# Mutating a nanobody against a bacterial single-stranded DNA-binding protein

The target was a single-stranded DNA-binding protein from Pseudomonadota, or possibly one domain of it. The site lay across several strands and their adjoining loops, where charged, polar and hydrophobic side chains sat close together.

Target sequence: MLKVSIIDGHHQPQSRNTQKGVRYFQNAYVDLGGAYPQHIELPIKAPSEAHPIGDYNVSISSFQVGRYKNLELNPFELSLDPASKAKAQ

Starting nanobody (VHH) sequence: QVQLVESGGGLVQAGGSLRLSCAASGSDSVMNNMGWYRQAPGKQRELVAAITINGGTAYADSVKGRFTISRGNAKNTVYLQMNSLSVEDTAVYYCAAIEMLVLGLVTEEEYYDYWGQGTQVTVSS

Predicted complex (target, then binder):
């Protein structure tokens, strides 16, 4: 499973101004099977759509064979499923 | 402000080669995705090739085997080596980049935040 973590203290929505306007994101950490998680900037459509702190799996539906016949993961259209609800509060 | 500057365009005979270069400036970050798009007269802009920070690539079917995208030694520099050129390759070629450190290779142009001014490639028969 491809795990993405939103971590307390790093989870707040961020923004970046670009040529095409404002991009919103959260800092996140992805486990690629190496010695340590890798930092990514997870796109979100608005600050109100920020993911809660927690661990997520990238849904298999986020992967497609693209028009260039390669396996694609579009980072701007990821679906994340919560990996666990071990903690109610 | 991120700025992309293309170079290497020009006039070339069919069967010839050109190498396009693009450098991004105005950011301390490595651009996660960089790519080349082209627009021929009367056509929609289309992806030519894209490359991630880790070297993953995608190519349009029309250029596979003839064009190669690569990252340069200099930060945020990419090249497009174009071999076996034909008149159908005549277009304005645009460099494009995504600054955000995203997971994966992006081939949809609407997600590319930064664009160069374009460089003309003209292939004569």
């Amino acid at each position: 499973m491809l795990k993405v973590s939103i971590i307390d203290g790093h989870h707040q929505p961020q923004s970046r101004n670009t040529q095409k306007g404002v991009r919103y994101f959260q800092n996140a950490y992805v486990d690629l099977g190496g010695a340590y998680p890798q930092h990514i900037e997870l796109p979100i459509k608005a600050p109100s759509e920020a993911h809660p702190i927690g661990d997520y799996n990238v849904s298999i539906s986020s992967f497609q064979v693209g028009r260039y016949k390669n396996l694609e993961l579009n980072p701007f259209e990821l679906s994340l499923d919560p990996a666990s609800k071990a903690k109610a509060q | 402000q991120v700025q992309l500057v293309e170079s290497g365009g020009g006039l070339v005979q069919a069967g010839g080669s050109l190498r396009l270069s693009c450098a991004a400036s105005g950011s301390d970050s490595v651009m996660n995705n960089m790519g080349w798009y082209r627009q021929a007269p009367g056509k929609q802009r289309e992806l030519v090739a894209a490359i991630t920070i880790n070297g993953g690539t995608a190519y349009a079917d029309s250029v596979k085997g003839r064009f190669t995208i690569s990252r340069g030694n200099a930060k945020n520099t990419v090249y497009l080596q174009m071999n076996s050129l034909s008149v159908e390759d005549t277009a304005v070629y645009y460099c494009a980049a995504i600054e955000m450190l995203v997971l994966g290779l992006v081939t949809e142009e609407e997600y590319y935040d930064y664009w160069g001014q374009g460089t003309q490639v003209t292939v004569s028969s």

All structures and binding outcomes here were computed, and none was measured in an assay. Residues are numbered sequentially along each chain, not by an antibody scheme. Each step mutated the best binder so far, called the template, and was compared with it. CDR1, CDR2 and CDR3 are the nanobody's variable loops.

## Step 1: Glu99Pro, Tyr111Asp, Tyr112Trp and Asp113Gln

With Glu99Pro, Tyr111Asp, Tyr112Trp and Asp113Gln in CDR3, the predicted interaction suffered, and the starting design remained the template.

Originally, Glu99 lay against the target's Arg16, Tyr111 met its Phe76 and Glu77, the Tyr112 backbone hydrogen-bonded to its Lys20, and Asp113 formed a salt bridge with its Arg23. The variant could not be placed reliably, and no single mutation could be blamed.

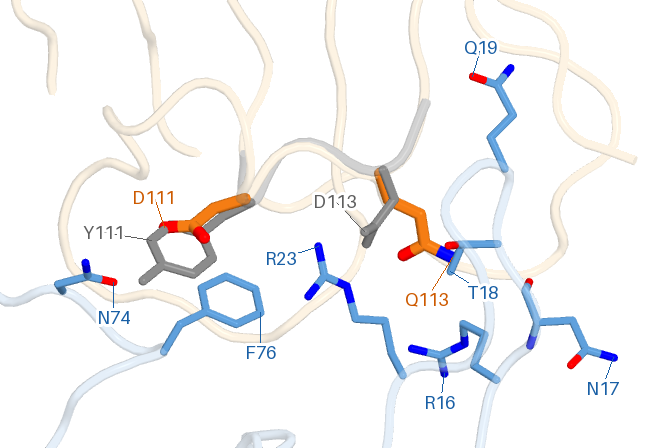
Asp113Gln and Tyr111Asp overlaid on the template's pose near target Arg23 and Phe76, with old side chains gray, new ones orange and target residues blue. Here and below, any dashes link polar atoms that lie close in one sampled model; the description keeps to bonds found in a majority of the models.

## Step 2: Leu103Lys and Leu105Tyr

On this prediction, Leu103Lys and Leu105Tyr in CDR3 would make binding much weaker, so both were dropped.

Leu103 had rested against the target's Leu73, which Leu105 only grazed. No dependable pose emerged. A charged lysine probably suited this hydrophobic spot poorly, although the larger tyrosine may have contributed.

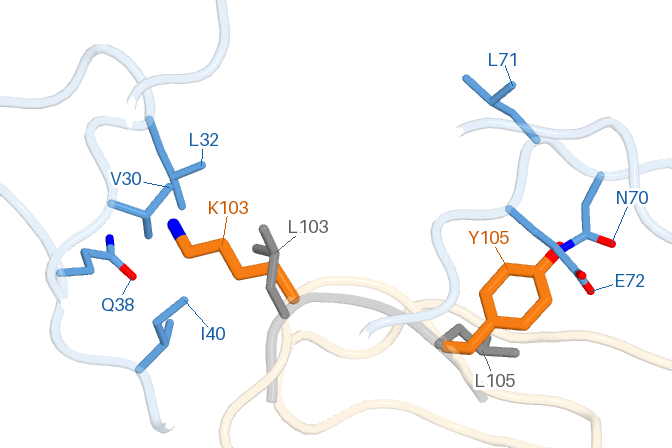
Leu103Lys and Leu105Tyr overlaid on the template's pose near target Val30, Leu32 and Ile40.

## Step 3: Tyr114Gln

As a result of Tyr114Gln, at the end of CDR3, predicted affinity was gained, and the variant became the template.

The tyrosine had contacted the target's Thr18 and Gln19 and hydrogen-bonded to its Asn17 backbone. Glutamine bonded to Gln19 instead, its flexible amide plausibly suiting this polar loop. Elsewhere, the binder's Glu99 gained a backbone hydrogen bond to target Arg16, and its Val106 lost contact with target Phe76, so the benefit may not have been purely local.

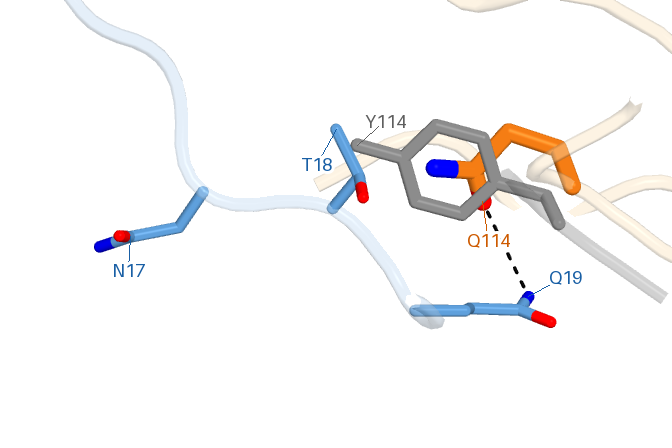
Tyr114Gln beside target Asn17, Thr18 and Gln19.

## Step 4: Val102Tyr

Val102Tyr was predicted to leave the nanobody far less able to bind, and the template kept its valine.

This CDR3 residue had fitted against the target's Pro43 and Pro75. With tyrosine, the complex could not be modelled with confidence, perhaps because the rigid prolines left too little room for an aromatic ring.

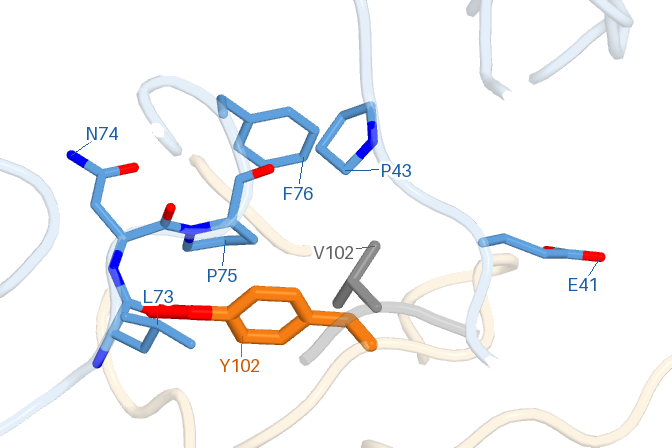
Val102Tyr near target Pro43, Pro75 and Phe76.

## Step 5: Leu103Val

Leu103Val made the nanobody bind far worse in the prediction and was discarded.

The variant had no reliable pose to inspect. Valine is hydrophobic too, but shorter and branched nearer the backbone, so the contact with the target's Leu73 may have depended on leucine's reach and shape.

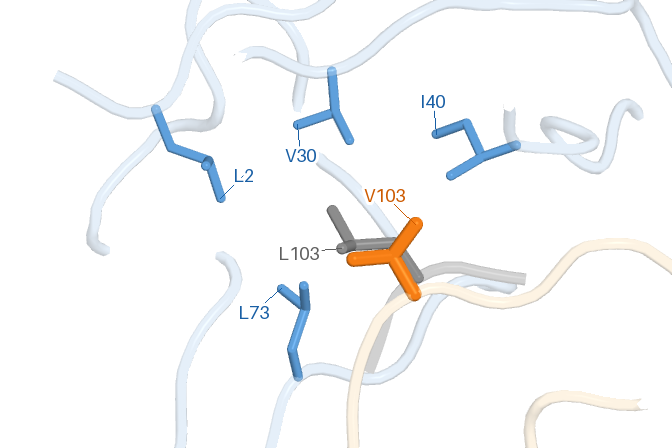
Leu103Val overlaid on the template's pose near target Val30, Ile40 and Leu73.

## Step 6: Asp113Trp

The modelled interaction between the target and the Asp113Trp variant suffered badly, leaving the template unchanged.

Aspartate had sat among the target's Thr18, Lys20 and Arg23, pairing its negative charge with the arginine. Tryptophan brought bulk and no charge to this basic patch. Either could explain the loss, though the variant's placement was uncertain.

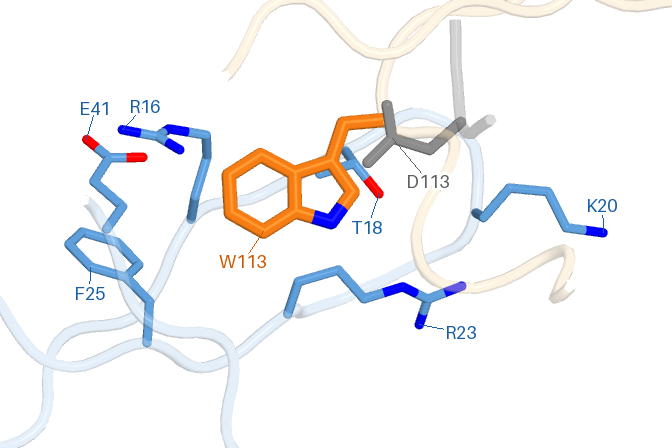
Asp113Trp near target Thr18, Lys20 and Arg23.

## Step 7: Leu101Asn

According to the prediction, Leu101Asn in CDR3 would make binding stronger, and it entered the template.

Leucine had leaned on the target's Ile40 and Glu41 while its backbone hydrogen-bonded to Glu41. Asparagine gave up the Ile40 contact, preserved the links to Glu41 and added a hydrogen bond to the target's His39 backbone. A small amide apparently suited this strand's available backbone better than a hydrocarbon did.

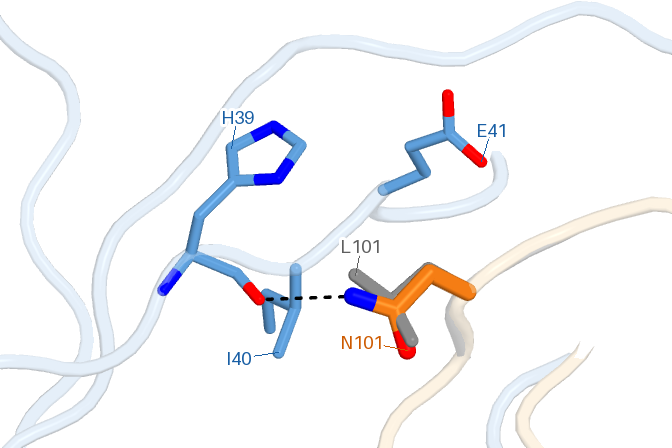
Leu101Asn alongside target His39, Ile40 and Glu41.

## Step 8: Tyr59Phe, Thr107Arg, Tyr111Arg and Asp113Met

With Tyr59Phe in CDR2 and Thr107Arg, Tyr111Arg and Asp113Met in CDR3, much predicted affinity was lost. None was kept.

Tyr59 had brushed the target's Tyr68, Thr107 had engaged its Tyr68 and Glu72, and Tyr111 its Arg23, Asn74 and Phe76. Methionine could not reproduce the salt bridge from Asp113 to target Arg23, but with simultaneous changes and no trustworthy pose, that was only one possible cause.

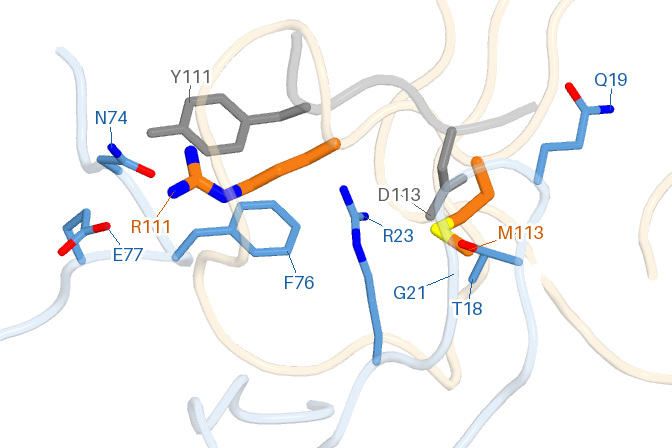
Tyr111Arg and Asp113Met overlaid on the template's pose near target Arg23, Asn74 and Phe76.

## Step 9: Asn54Gln, Tyr59Asn, Glu108Gly and Gln114Tyr

Asn54Gln and Tyr59Asn in CDR2, with Glu108Gly and Gln114Tyr in CDR3, were expected to leave the nanobody better able to bind. All passed into the template, reversing step 3 along the way.

Glycine at 108 sacrificed a hydrogen bond to the target's Gln64 but removed a negative charge near its Glu72, possibly easing repulsion. The restored Tyr114 lay against target Thr18 and Gln19, bonding to the latter's backbone, and the binder's Leu105 gained a backbone-to-backbone hydrogen bond with target Leu73. Positions 54 and 59 made little or no contact before or after. The credit belonged to the set.

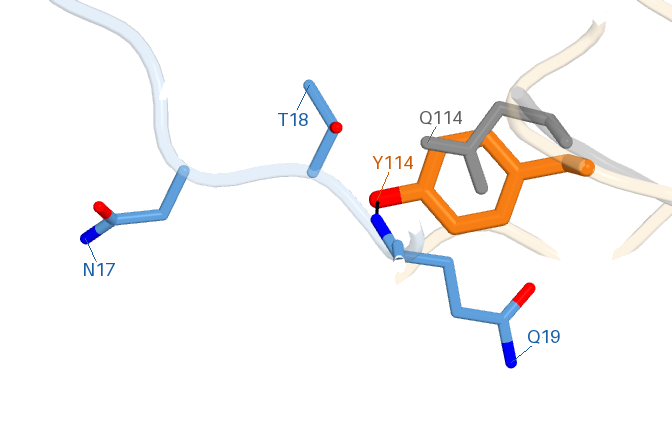
Gln114Tyr beside target Asn17, Thr18 and Gln19.

## Step 10: Tyr111Arg

Tyr111Arg alone made computed binding far worse and was rejected.

Arginine still touched the target's Phe76, but lost tyrosine's hydrogen bond to target Asn74 and its backbone bond to target Arg23. The binder's Val106 also parted from target Asn74 and Pro75. Tyrosine's flat ring and hydroxyl probably held this stretch of CDR3 in a way that a flexible, charged chain could not.

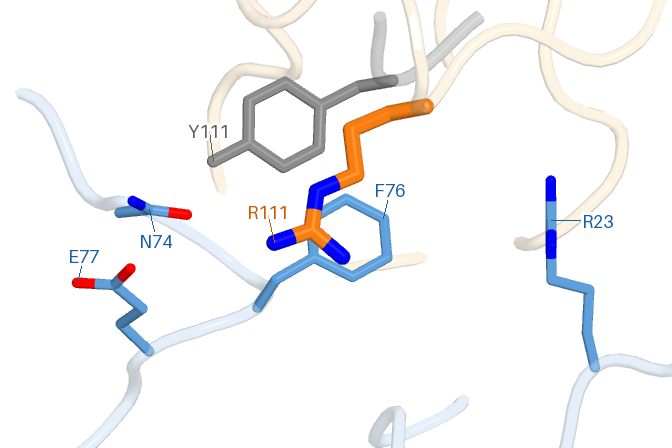
Tyr111Arg near target Arg23, Asn74, Phe76 and Glu77.

## Step 11: Asn59Val and Asp113Leu

Under Asn59Val and Asp113Leu, the predicted interaction suffered heavily, so the template stood.

Asn59 had only skimmed the target's Tyr68, whereas Asp113 held the salt bridge to its Arg23. Losing that charge seemed the likelier cause, though there was no convincing pose to check.

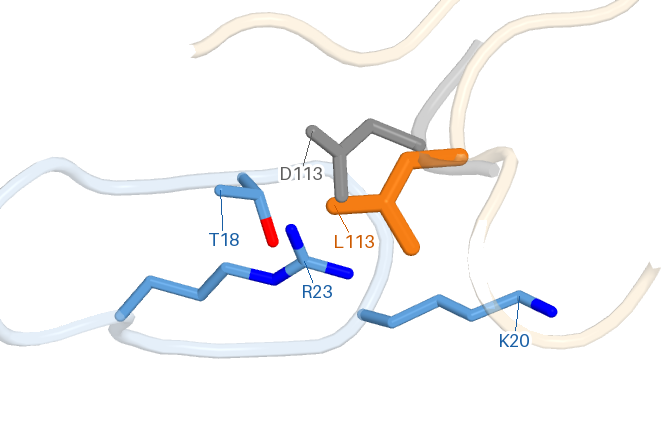
Asp113Leu near target Thr18, Lys20 and Arg23.

## Step 12: Glu99Tyr and Tyr112Trp

As modelled, Glu99Tyr and Tyr112Trp would make binding much weaker, and neither was retained.

Tyr99 still lay against the target's Arg16, but without glutamate's backbone hydrogen bond or complementary charge. Position 112 hardly reached target Lys20 with either ring, and the binder's Val106 lost contact with target Asn74. This suggested trouble at 99 without clearing the tryptophan.

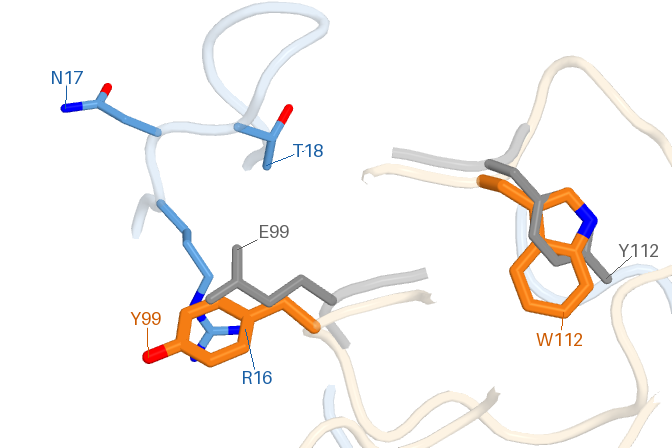
Glu99Tyr and Tyr112Trp near target Arg16, Asn17 and Thr18.

## Step 13: Glu99Asp and Asp113Leu

As a result of Glu99Asp and Asp113Leu, predicted affinity fell sharply, and the pair was set aside.

Asp99 kept the backbone bond to the target's Arg16 but no longer nestled against it. Leu113 touched target Thr18 and lost the salt bridge to Arg23, while the binder's Met100 came away from target Arg23 and Glu41. Removing the charge may therefore have loosened neighbouring contacts too.

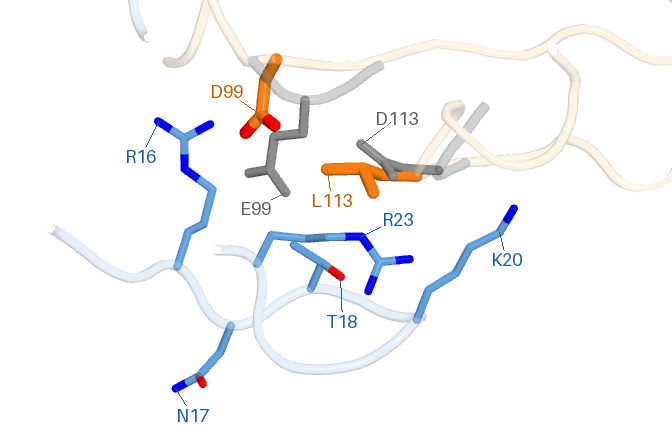
Asp113Leu and Glu99Asp near target Arg16, Thr18 and Arg23.

## Step 14: Asn32Ser and Val106Thr

Asn32Ser in CDR1 and Val106Thr in CDR3 were predicted to leave the nanobody better able to bind, and both joined the template.

Position 32 had no consistent target contact in either form. Threonine, shaped like valine but bearing a hydroxyl, stayed on the target's Pro75 and left its Asn74. The binder's Met100 exchanged target Pro43 for Phe76, and its Leu103 reached target Leu78. That hydrophobic packing may have outweighed the hydrogen bonds lost by binder Glu110 and Tyr111, but neither mutation was tested alone.

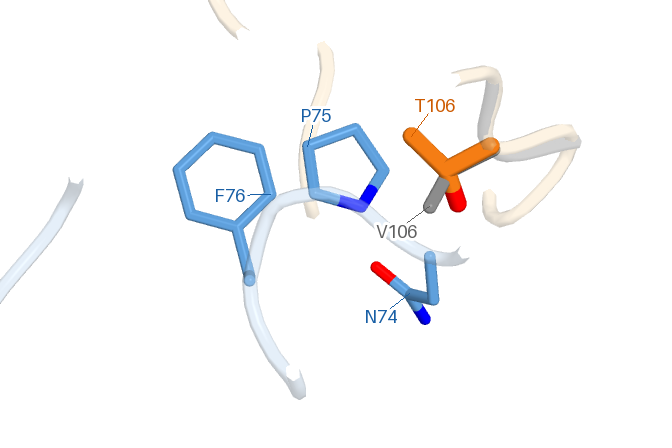
Val106Thr beside target Asn74, Pro75 and Phe76.

## Step 15: Ser29Trp, Ala58Ile, Thr106Leu and Thr107Tyr

Ser29Trp, Ala58Ile, Thr106Leu and Thr107Tyr made the nanobody bind far worse in the model and were not carried forward.

In CDR1, tryptophan lost serine's hydrogen bond to the target's Arg16. In CDR3, position 107 moved from target Tyr68 to Glu72, and Asp113 lost a hydrogen bond to target Thr18. Leu106 stayed on target Pro75, while position 58 in CDR2 remained without steady contact. Every mutation added bulk, which may collectively have disturbed the fit.

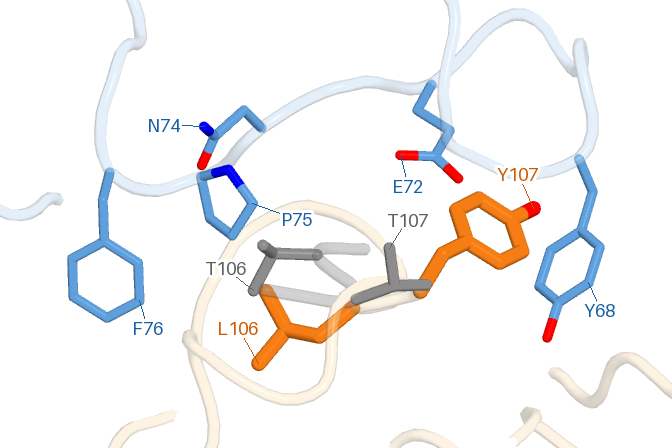
Thr106Leu and Thr107Tyr near target Tyr68, Glu72 and Pro75.

## Step 16: Glu99Asp

With Glu99Asp alone, the predicted interaction was essentially unaffected, and the template kept glutamate.

The shorter acid preserved the charge and the backbone bond to the target's Arg16. It lost its packing there, and binder Ser29 and Met100 lost their respective links to target Arg16 and Phe76, at little apparent cost. Although the template had changed since step 13, this pointed to Asp113Leu as the main problem in that pair.

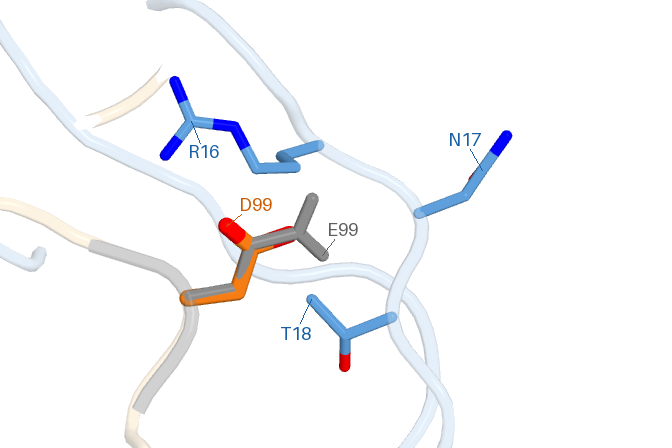
Glu99Asp near target Arg16, Asn17 and Thr18.

## Step 17: Ser29His

On this prediction, Ser29His would leave binding about the same, so serine stayed.

Histidine maintained the hydrogen bond to the target's Arg16 and also rested against it. Either polar side chain seemed adequate, and the added contact brought no clear benefit.

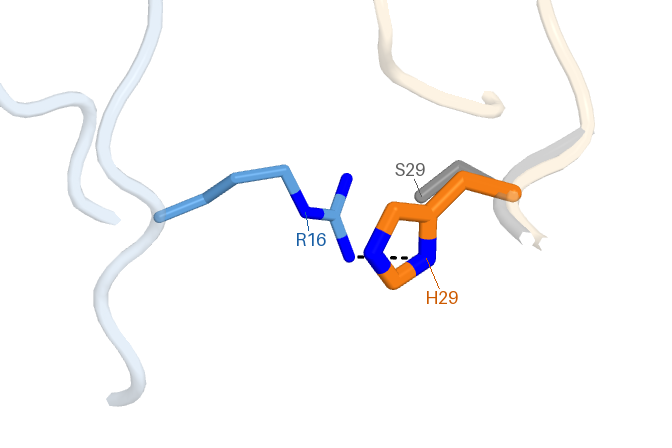
Ser29His beside target Arg16.

## The resulting design

The best design was the template from step 14, with a confidently modelled interface and far better predicted binding than the start. It carried Asn32Ser, Asn54Gln, Tyr59Asn, Leu101Asn, Val106Thr and Glu108Gly.

Final sequence: QVQLVESGGGLVQAGGSLRLSCAASGSDSVMSNMGWYRQAPGKQRELVAAITIQGGTANADSVKGRFTISRGNAKNTVYLQMNSLSVEDTAVYYCAAIEMNVLGLTTGEEYYDYWGQGTQVTVSS

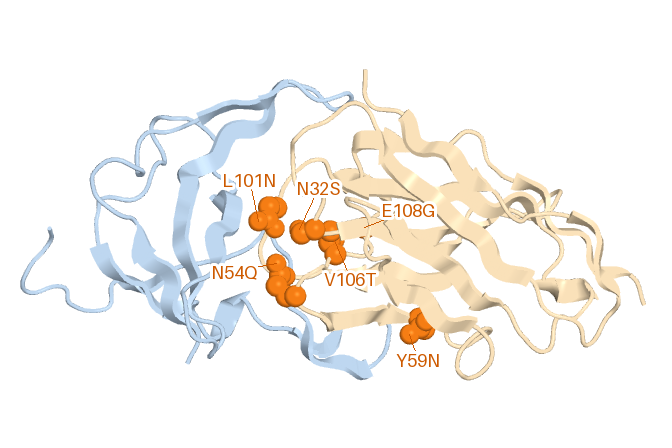
The final complex, with the target pale blue, the binder pale orange and side chains that differ from the start as orange spheres.

## What this target wants from a binder

The predictions favored an interface carried by CDR3. Its hydrophobic core set Met100 against the target's Phe25 and Phe76, a compact Val102 against its Pro43 and Pro75, and Leu103 among its Val30, Ile40, Leu73 and Leu78.

Around that core, they favored matched polar groups: Asn101 for the target's His39 backbone, Tyr111 for its Phe76 and nearby hydrogen-bond partners, and a negative Asp113 for its Arg23. Near target Arg16, either acid served at binder position 99, and serine or histidine at 29. Position 114 was less settled, since glutamine helped alone but tyrosine returned in an improved combination. Thr106 and Gly108 were favored only alongside other mutations, the latter hinting that an acid near target Glu72 is best avoided.

The predictions went strongly against tyrosine at 102, the shorter valine at 103 and arginine at 111. Enlarging several side chains at once also fared poorly, as did every variant that gave up Asp113.